Designing a minibinder against an OmpA family protein

The binder covers a long, exposed strand on an OmpA family protein from Pseudomonadota, together with neighboring loops and a helical patch rich in glutamate and arginine. In the starting model, the first and fourth strands of this 75-residue minibinder both pair with that target strand through backbone hydrogen bonds.

Target sequence: MTTGGKEVWVRVDPEIFSAPTQSYKLSIVEVAALKQVVTANKLLEELDKNGFIALYINFDTGKWDLKADGQATVREIAAALKSAPALKIAIEGHTDNVGQAAANKTLSQRRAQSVMAAIVAGGVDAGRLSAAGFGQERPVADNRGEEGRSKNRRVELVKR

Starting binder: QEYKRREIHVGKYNKSDSIEEVAEIIIKDIERILGEEALKELIYNAYEDKIDGKPTYFFFFRLNDHLFVDVTIVI

The two are predicted to dock like this:
Amino acid sequence: MTTGGKEVWVRVDPEIFSAPTQSYKLSIVEVAALKQVVTANKLLEELDKNGFIALYINFDTGKWDLKADGQATVREIAAALKSAPALKIAIEGHTDNVGQAAANKTLSQRRAQSVMAAIVAGGVDAGRLSAAGFGQERPVADNRGEEGRSKNRRVELVKR
Amino acid sequence: QEYKRREIHVGKYNKSDSIEEVAEIIIKDIERILGEEALKELIYNAYEDKIDGKPTYFFFFRLNDHLFVDVTIVI
Repeated sequence: MTTGGKEVWVRVDPEIFSAPTQSYKLSIVEVAALKQVVTANKLLEELDKNGFIALYINFDTGKWDLKADGQATVREIAAALKSAPALKIAIEGHTDNVGQAAANKTLSQRRAQSVMAAIVAGGVDAGRLSAAGFGQERPVADNRGEEGRSKNRRVELVKR
Repeated sequence: QEYKRREIHVGKYNKSDSIEEVAEIIIKDIERILGEEALKELIYNAYEDKIDGKPTYFFFFRLNDHLFVDVTIVI
């Protein structure tokens, strides 16, 4: 897909009552797939230091199936949990604020559950894990720009 | 992870248009600029809030996993 738009700058002061029309600006943002290097040692370090770590797993819009990068991340999570048998983790799904809040809560729950199921399939006891979705209720960055929205689209591992 | 941002400074709406009417105008402009297929998976929010005491419309469009459109209009 290509953009063919022409850039034209028009300054309009909306506080002036003399004009019946106003202009606006489109900000078109293209975002590359997130890349995050996740290792078992880094996971353990962050969990010990901060009590949680944010993971930026790529999902297709409206989907919760783990892709290749998510499966690789889960293998590292499973390795970390196997090396630290006393560690228990809450898996918490989060979204940005685009779309319906109820749908986002359901989506985040399903994504957290997909991550949990994959960790269990990797040989970790389900009793060490929990999965919950919070939708858009717990932002960590400003949802008014795509940069902040991308930080809010995350799965957190929280030490219990 | 890189953000490639492009701004297009032309689009018009009537000052008397409701936020819903402005959203429809923006969607038609997106269609004209990016093509009909770009709207196939469209999800968006439109809402009013304040910036520095001024009423402001926010529009956030997700066209797909990698393509977004933001519009901010001070009313």

Every structure here is computed, and every verdict on binding comes from those models rather than from measurement. Each step makes its swaps in the running best binder, and they carry forward only if the variant ranks better.

Problem 1. Binder Arg5 hydrogen-bonds to target Ser27, lies against Val29 and forms a salt bridge with Glu147, while binder Thr72 has no steady contact. What follows from swapping arginine 5 to aspartate and threonine 72 to isoleucine?

Solution. The variant ranks better and becomes the running best. Asp5 pairs backbones with target Glu30 despite their like charges, and Ile72 grazes target Arg144. Binder Glu7 replaces Arg6 as the partner of target Ile28, so a shift in strand pairing may underlie the gain.

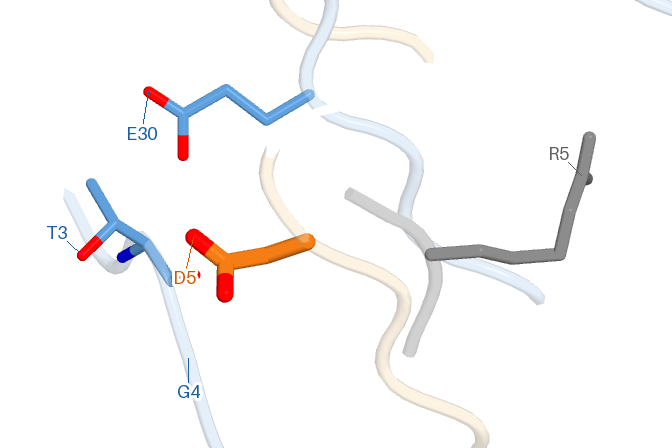
Arginine 5 to aspartate near target Glu30, with the old binder laid onto the new pose, the old side chain gray, the new orange and target residues blue. In every panel, a dashed line is a polar contact in that particular model; the text follows the consensus of the predictions, so the two can differ.

Problem 2. Binder Lys12 touches target Thr21, and binder Arg62 forms a salt bridge with target Asp96, close to Val98 and Arg153. How do lysine 12 to threonine and arginine 62 to methionine fare?

Solution. This pair is predicted to bind far worse. Contacts with target Thr21 and Val98 survive, but neutral methionine cannot keep the salt bridge, and the strand pairing partly reverts. Either loss could contribute.

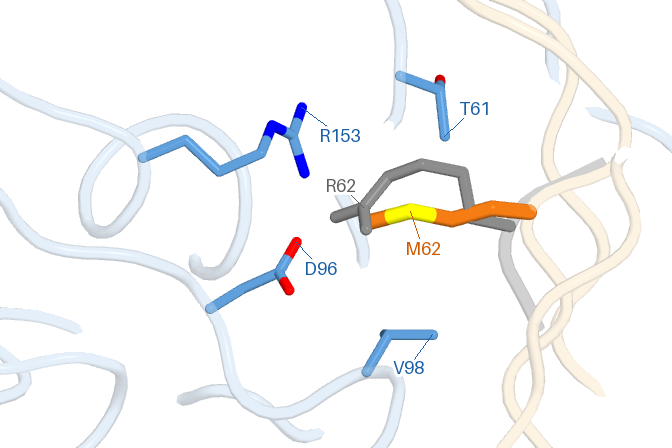
Arginine 62 to methionine among target Thr61, Asp96, Val98 and Arg153.

Problem 3. Binder Tyr13 lies across target Gln22, Ser23 and Tyr24, and binder Asn45 hydrogen-bonds to the backbone of target Asn97. What happens with tyrosine 13 to alanine and asparagine 45 to tryptophan?

Solution. The design comes out far behind in the prediction, with no reliable placement on the target. Removing a broad ring probably costs packing, while tryptophan may crowd the target loop.

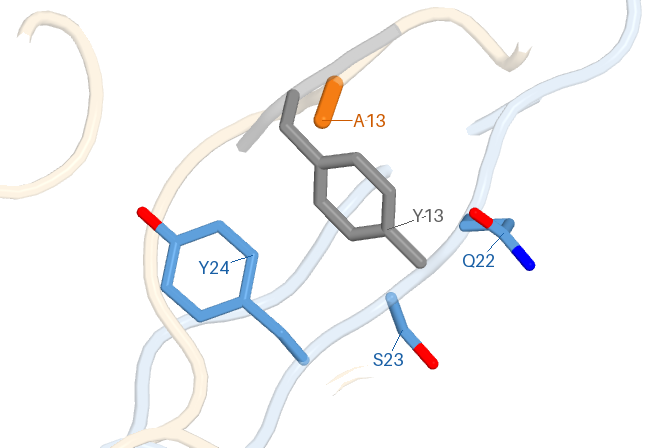
Tyrosine 13 to alanine beside target Gln22, Ser23 and Tyr24.

Problem 4. Binder Gln1 meets target Leu34 and Ser150, while binder Asn45 and His66 bond to the target backbone at Asn97 and Val31, respectively. What about glutamine 1 to serine, asparagine 45 to serine and histidine 66 to glutamate?

Solution. Together they are computed to be favorable, giving a new running best. Those contacts persist, Ser45 also reaches the backbone of target Gly99, and binder Tyr47 hydrogen-bonds to target Asn97. A smaller residue may fit this loop more closely, though no swap is isolated.

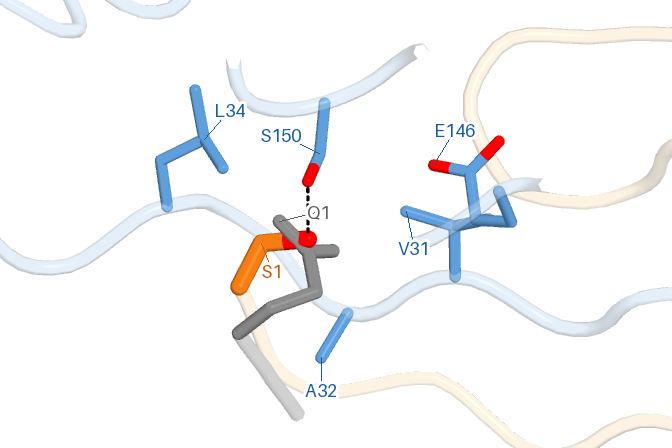
Glutamine 1 to serine near target Val31, Leu34, Glu146 and Ser150.

Problem 5. Binder Glu7 brushes target Leu26 and Ser27, and binder Ser45 bonds to target Asn97 and Gly99. Where do glutamate 7 to lysine and serine 45 to asparagine lead?

Solution. The variant ranks far worse, and its position on the target is uncertain. Earlier designs accommodate Asn45, and Glu7 contributes little contact, so the contacts do not explain a drop this large.

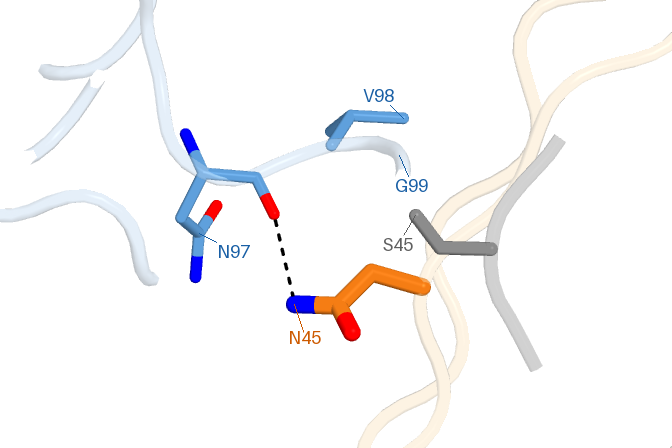
Serine 45 to asparagine beside target Asn97, Val98 and Gly99.

Problem 6. Binder Phe60 rests on target Arg144, and binder Glu66 pairs backbones with target Val31. What is the effect of phenylalanine 60 to asparagine and glutamate 66 to asparagine?

Solution. The design is predicted to bind worse. Asn66 preserves the pairing, while Asn60 touches target Arg149 instead of Arg144. An aromatic face suits arginine's flat, charged end, and losing it may outweigh the hydrogen bonds gained elsewhere.

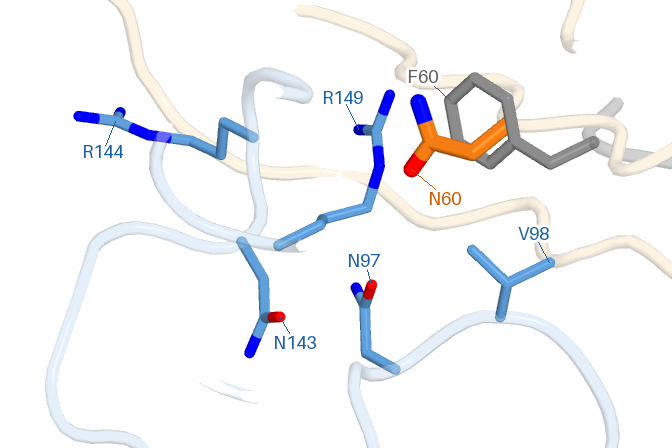
Phenylalanine 60 to asparagine near target Asn97, Arg144 and Arg149.

Problem 7. Binder Arg62 and Asp70 form salt bridges with target Asp96 and Arg149, respectively, and binder Leu67 leans on target Glu30. How do arginine 62 to methionine, leucine 67 to alanine and aspartate 70 to glycine compare?

Solution. They are predicted to destabilize the complex greatly, and no dependable arrangement emerges. The new residues cannot form either salt bridge, and flexible glycine may also loosen the binder's fourth strand.

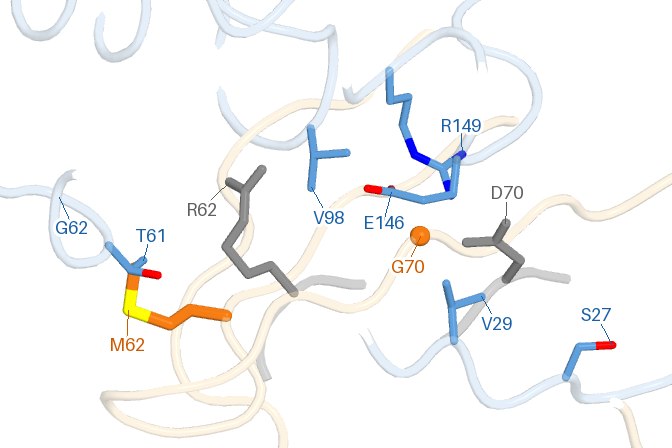
Aspartate 70 to glycine and arginine 62 to methionine, laid onto the earlier pose near target Ser27, Thr61 and Arg149.

Problem 8. Binder Ile26, Phe58 and Asp70 contact target Tyr24, Arg144 and Arg149, respectively. What results from isoleucine 26 to leucine, phenylalanine 58 to methionine and aspartate 70 to asparagine?

Solution. This step comes out far behind in the prediction, without a trustworthy bound model. Asparagine keeps aspartate's shape but lacks its charge, again suggesting that the salt bridge matters, although the lost ring or reshaped residue 26 could share the blame.

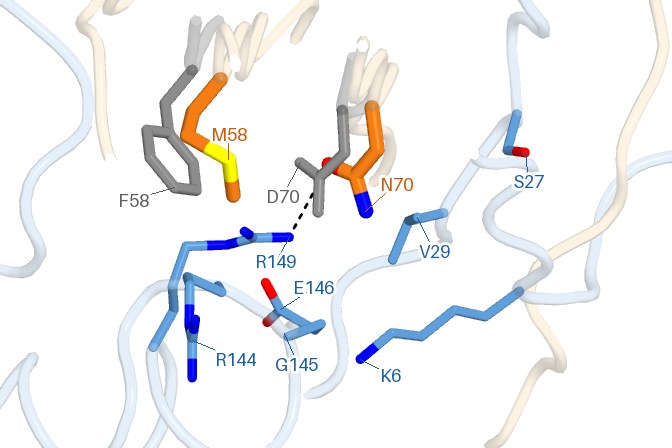
Aspartate 70 to asparagine and phenylalanine 58 to methionine near target Ser27, Arg144 and Arg149.

Problem 9. Binder Phe58 meets target Arg144, binder Phe61 has no lasting contact, and binder Asp65 hydrogen-bonds to target Thr61 beside Asp60. What do phenylalanine 58 to tyrosine, phenylalanine 61 to tyrosine and aspartate 65 to isoleucine do?

Solution. The combination is computed to be strongly unfavorable, leaving the binder's placement unresolved. Isoleucine has no side-chain group for hydrogen bonding, a plausible cost at this polar loop, and the added hydroxyls might disturb packing.

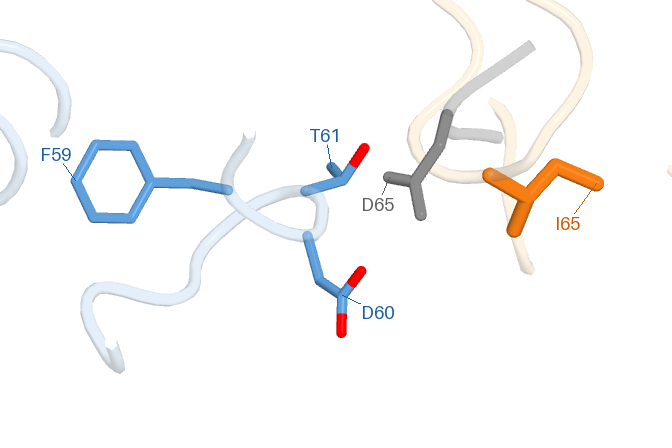
Aspartate 65 to isoleucine, laid onto the earlier pose beside target Phe59, Asp60 and Thr61.

Problem 10. Binder Ile51 only skims target Arg144, while binder Asp65 bonds to target Thr61 near the like-charged Asp60. How do isoleucine 51 to phenylalanine and aspartate 65 to glutamate perform?

Solution. The variant ranks about the same, so the running best stays. Phe51 settles against target Arg144, while Glu65 retains only part of the hydrogen bonding to target Thr61. Small gains and losses may cancel.

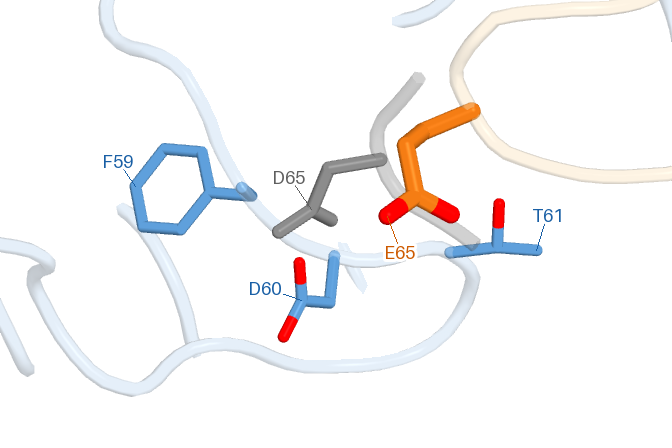
Aspartate 65 to glutamate beside target Phe59, Asp60 and Thr61.

Problem 11. Binder Asn14 lightly touches target Pro20 and Thr21, and binder Ile73 sits against target Tyr24. What comes of asparagine 14 to glutamine and isoleucine 73 to phenylalanine?

Solution. The pair ranks worse. Gln14 gains a hydrogen bond to target Thr21 and Phe73 still meets target Tyr24, so the contacts offer no clear explanation.

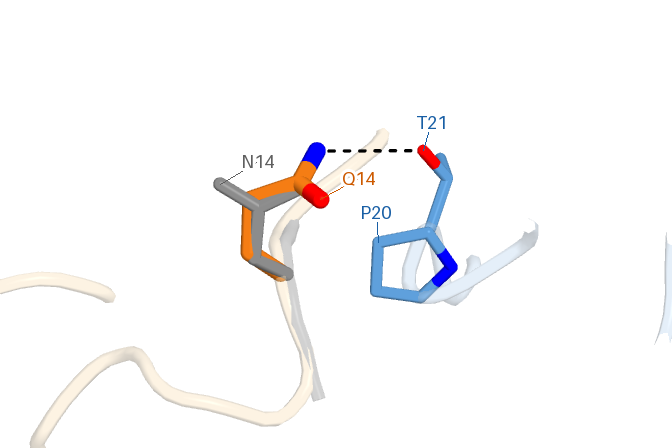
Asparagine 14 to glutamine next to target Pro20 and Thr21.

Problem 12. Binder Tyr13 covers target Gln22 through Tyr24, binder Glu66 pairs with target Val31, and binder Val69 touches target Leu26. What happens with tyrosine 13 to leucine, glutamate 66 to methionine and valine 69 to phenylalanine?

Solution. Binding is predicted to be far worse, and the model cannot settle on an interface. Leucine may cover the strand less well than a ring, and phenylalanine may overfill valine's space.

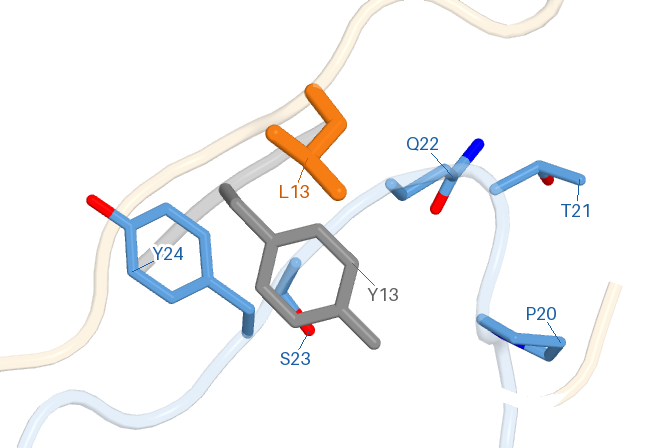
Tyrosine 13 to leucine along target Pro20 through Tyr24.

Problem 13. Binder Tyr13 lies on that same stretch, and binder Phe60 on target Arg144. How do tyrosine 13 to tryptophan and phenylalanine 60 to leucine fare?

Solution. A large destabilization is predicted, with no credible bound geometry. Tryptophan may be too bulky, or leucine a poor substitute for a ring against arginine; this step cannot separate the two.

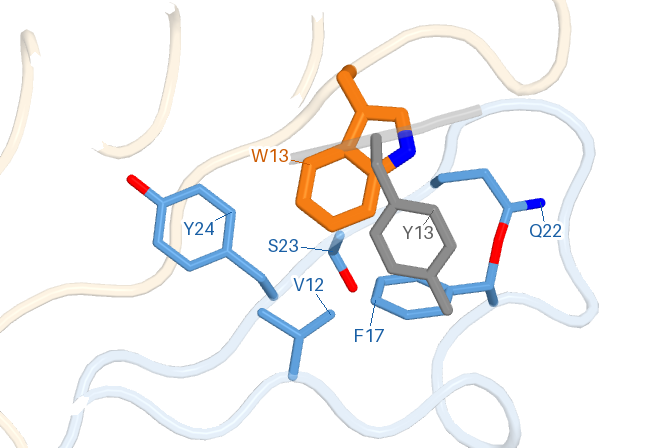
Tyrosine 13 to tryptophan near target Val12, Phe17 and Gln22 through Tyr24.

Problem 14. Binder Tyr3 rests against target Val29, Glu146 and Glu147, while binder Glu7 brushes target Leu26 and Ser27. What follows from tyrosine 3 to isoleucine and glutamate 7 to lysine?

Solution. The variant comes out ahead in the prediction and becomes the running best. Ile3 keeps tyrosine's partners, Lys7 pairs backbones with target Ile28, and binder Ser1 now touches target Val31 and hydrogen-bonds to Glu146 and Arg153. Compact, strand-favoring isoleucine may help seat the chain's end. Lys7 also appears in step 5, so its companion swap seems to matter.

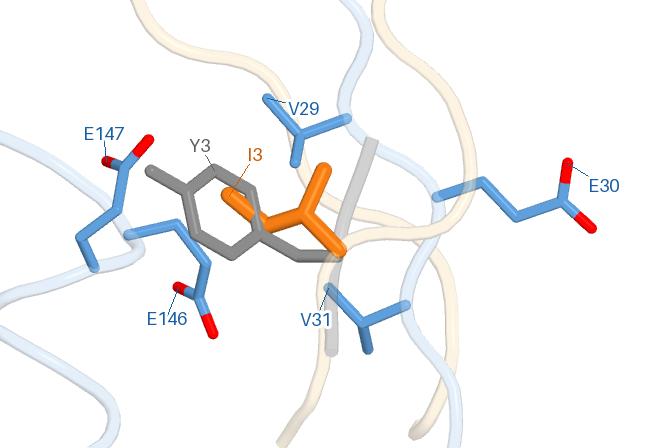
Tyrosine 3 to isoleucine among target Val29, Val31, Glu146 and Glu147.

Problem 15. Binder Lys15 pairs with and lies against target Pro20, and binder Val71 contacts target Tyr24 and Leu26. What about lysine 15 to glutamine and valine 71 to isoleucine?

Solution. These swaps are computed to be highly unfavorable. Ile71 keeps the same neighbors, but Gln15 retains only the backbone bond, and binder Ser1 loses its newly gained contacts. Extra bulk at position 71 might displace the binder, though the local changes hardly explain so large a drop.

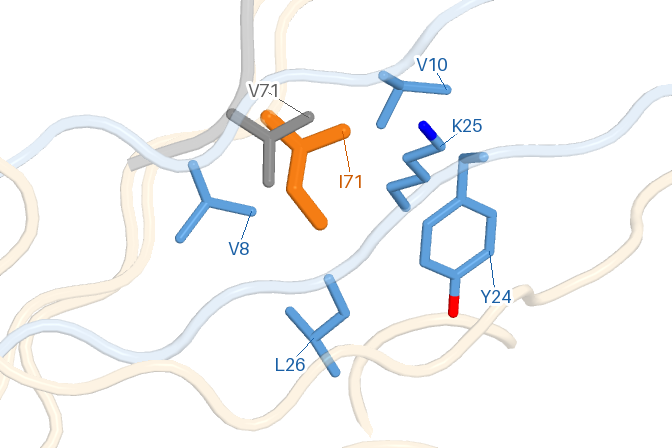
Valine 71 to isoleucine near target Val8, Val10, Tyr24 and Leu26.

Problem 16. Binder Ile3 nestles against target Val29, Glu146 and Glu147, while binder Lys12 grazes target Gln22 through Tyr24. Where do isoleucine 3 to leucine and lysine 12 to phenylalanine lead?

Solution. The design ranks far worse. Phe12 gains packing against target Val12, Thr21 and Ser23, but Leu3 has no steady contact, and binder Ser1 releases target Val31, Glu146 and Arg153. Side-chain shape at position 3 probably matters beyond hydrophobicity alone.

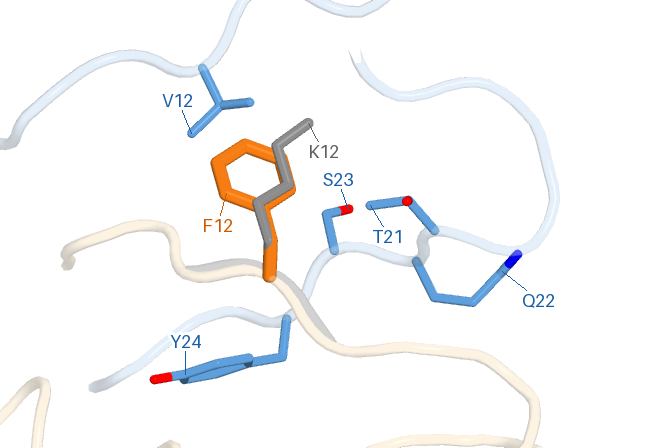
Lysine 12 to phenylalanine near target Val12, Thr21 and Ser23, with the old binder laid onto the new pose.

Problem 17. Binder Tyr13 spans target Gln22 through Tyr24, and binder Phe58 lies on target Arg144. What is the effect of tyrosine 13 to arginine and phenylalanine 58 to isoleucine?

Solution. The variant is predicted to bind far worse. Arg13 hydrogen-bonds to target Gln22 but packs only against Tyr24. Ile58 loses target Arg144, and binder Tyr47 loses its bond to target Asn97. Reduced aromatic packing is a likely cause.

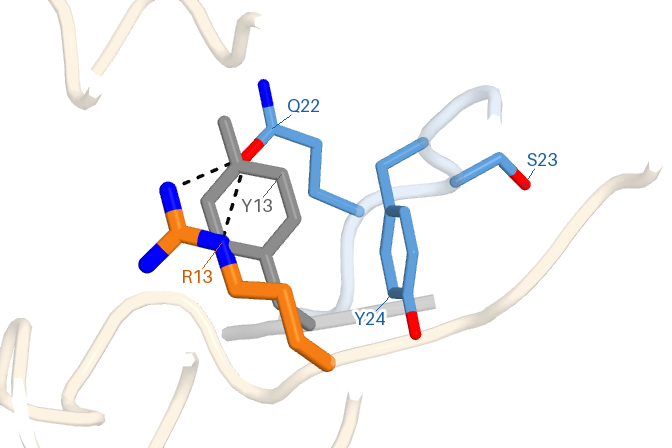
Tyrosine 13 to arginine beside target Gln22, Ser23 and Tyr24.

The overall best is the design from step 14, which ranks far better than the start and has a confidently predicted interface. It carries Ser1, Ile3, Asp5, Lys7, Ser45, Glu66 and Ile72, collected in steps 1, 4 and 14.

Final binder: SEIKDRKIHVGKYNKSDSIEEVAEIIIKDIERILGEEALKELIYSAYEDKIDGKPTYFFFFRLNDELFVDVIIVI

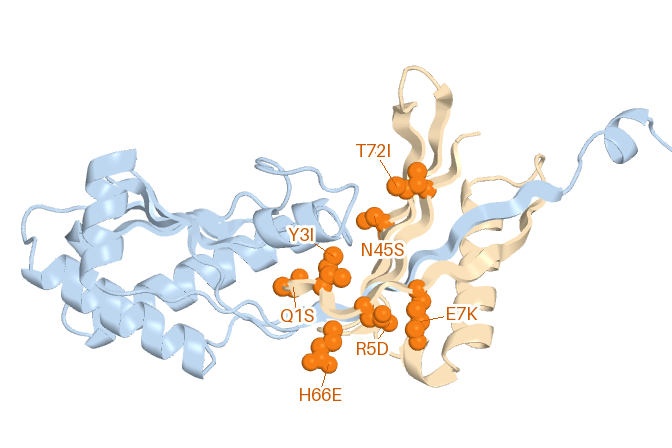
The whole final complex, with the target pale blue, the binder pale orange and side chains that differ from the start as orange spheres.

The predictions favor a binder that pairs its backbone along target Pro20 through Ala32. Because swaps always come in groups, individual side-chain preferences remain inferences. At one end, the favored design has a small polar residue at binder position 1 and isoleucine at 3, both against target Glu146. At the other, binder Tyr13, Ile26, Val71 and Ile73 gather around target Tyr24.

Beside the strand, the models favor phenylalanines at binder positions 58 and 60 against target Arg144, and aspartate at 70 opposite target Arg149. The target's loops appear to suit polar partners: binder Ser45 for target Asn97 and Gly99, and binder Arg62 and an acidic residue at 65 for target Thr61.

The predictions argue against combinations that replace the binder's rings at 13, 58 or 60, neutralize 62 or 70, or enlarge 69, 71 or 73. Even conservative swaps deserve caution, since a contact gained in one place can accompany losses at the far end of the interface.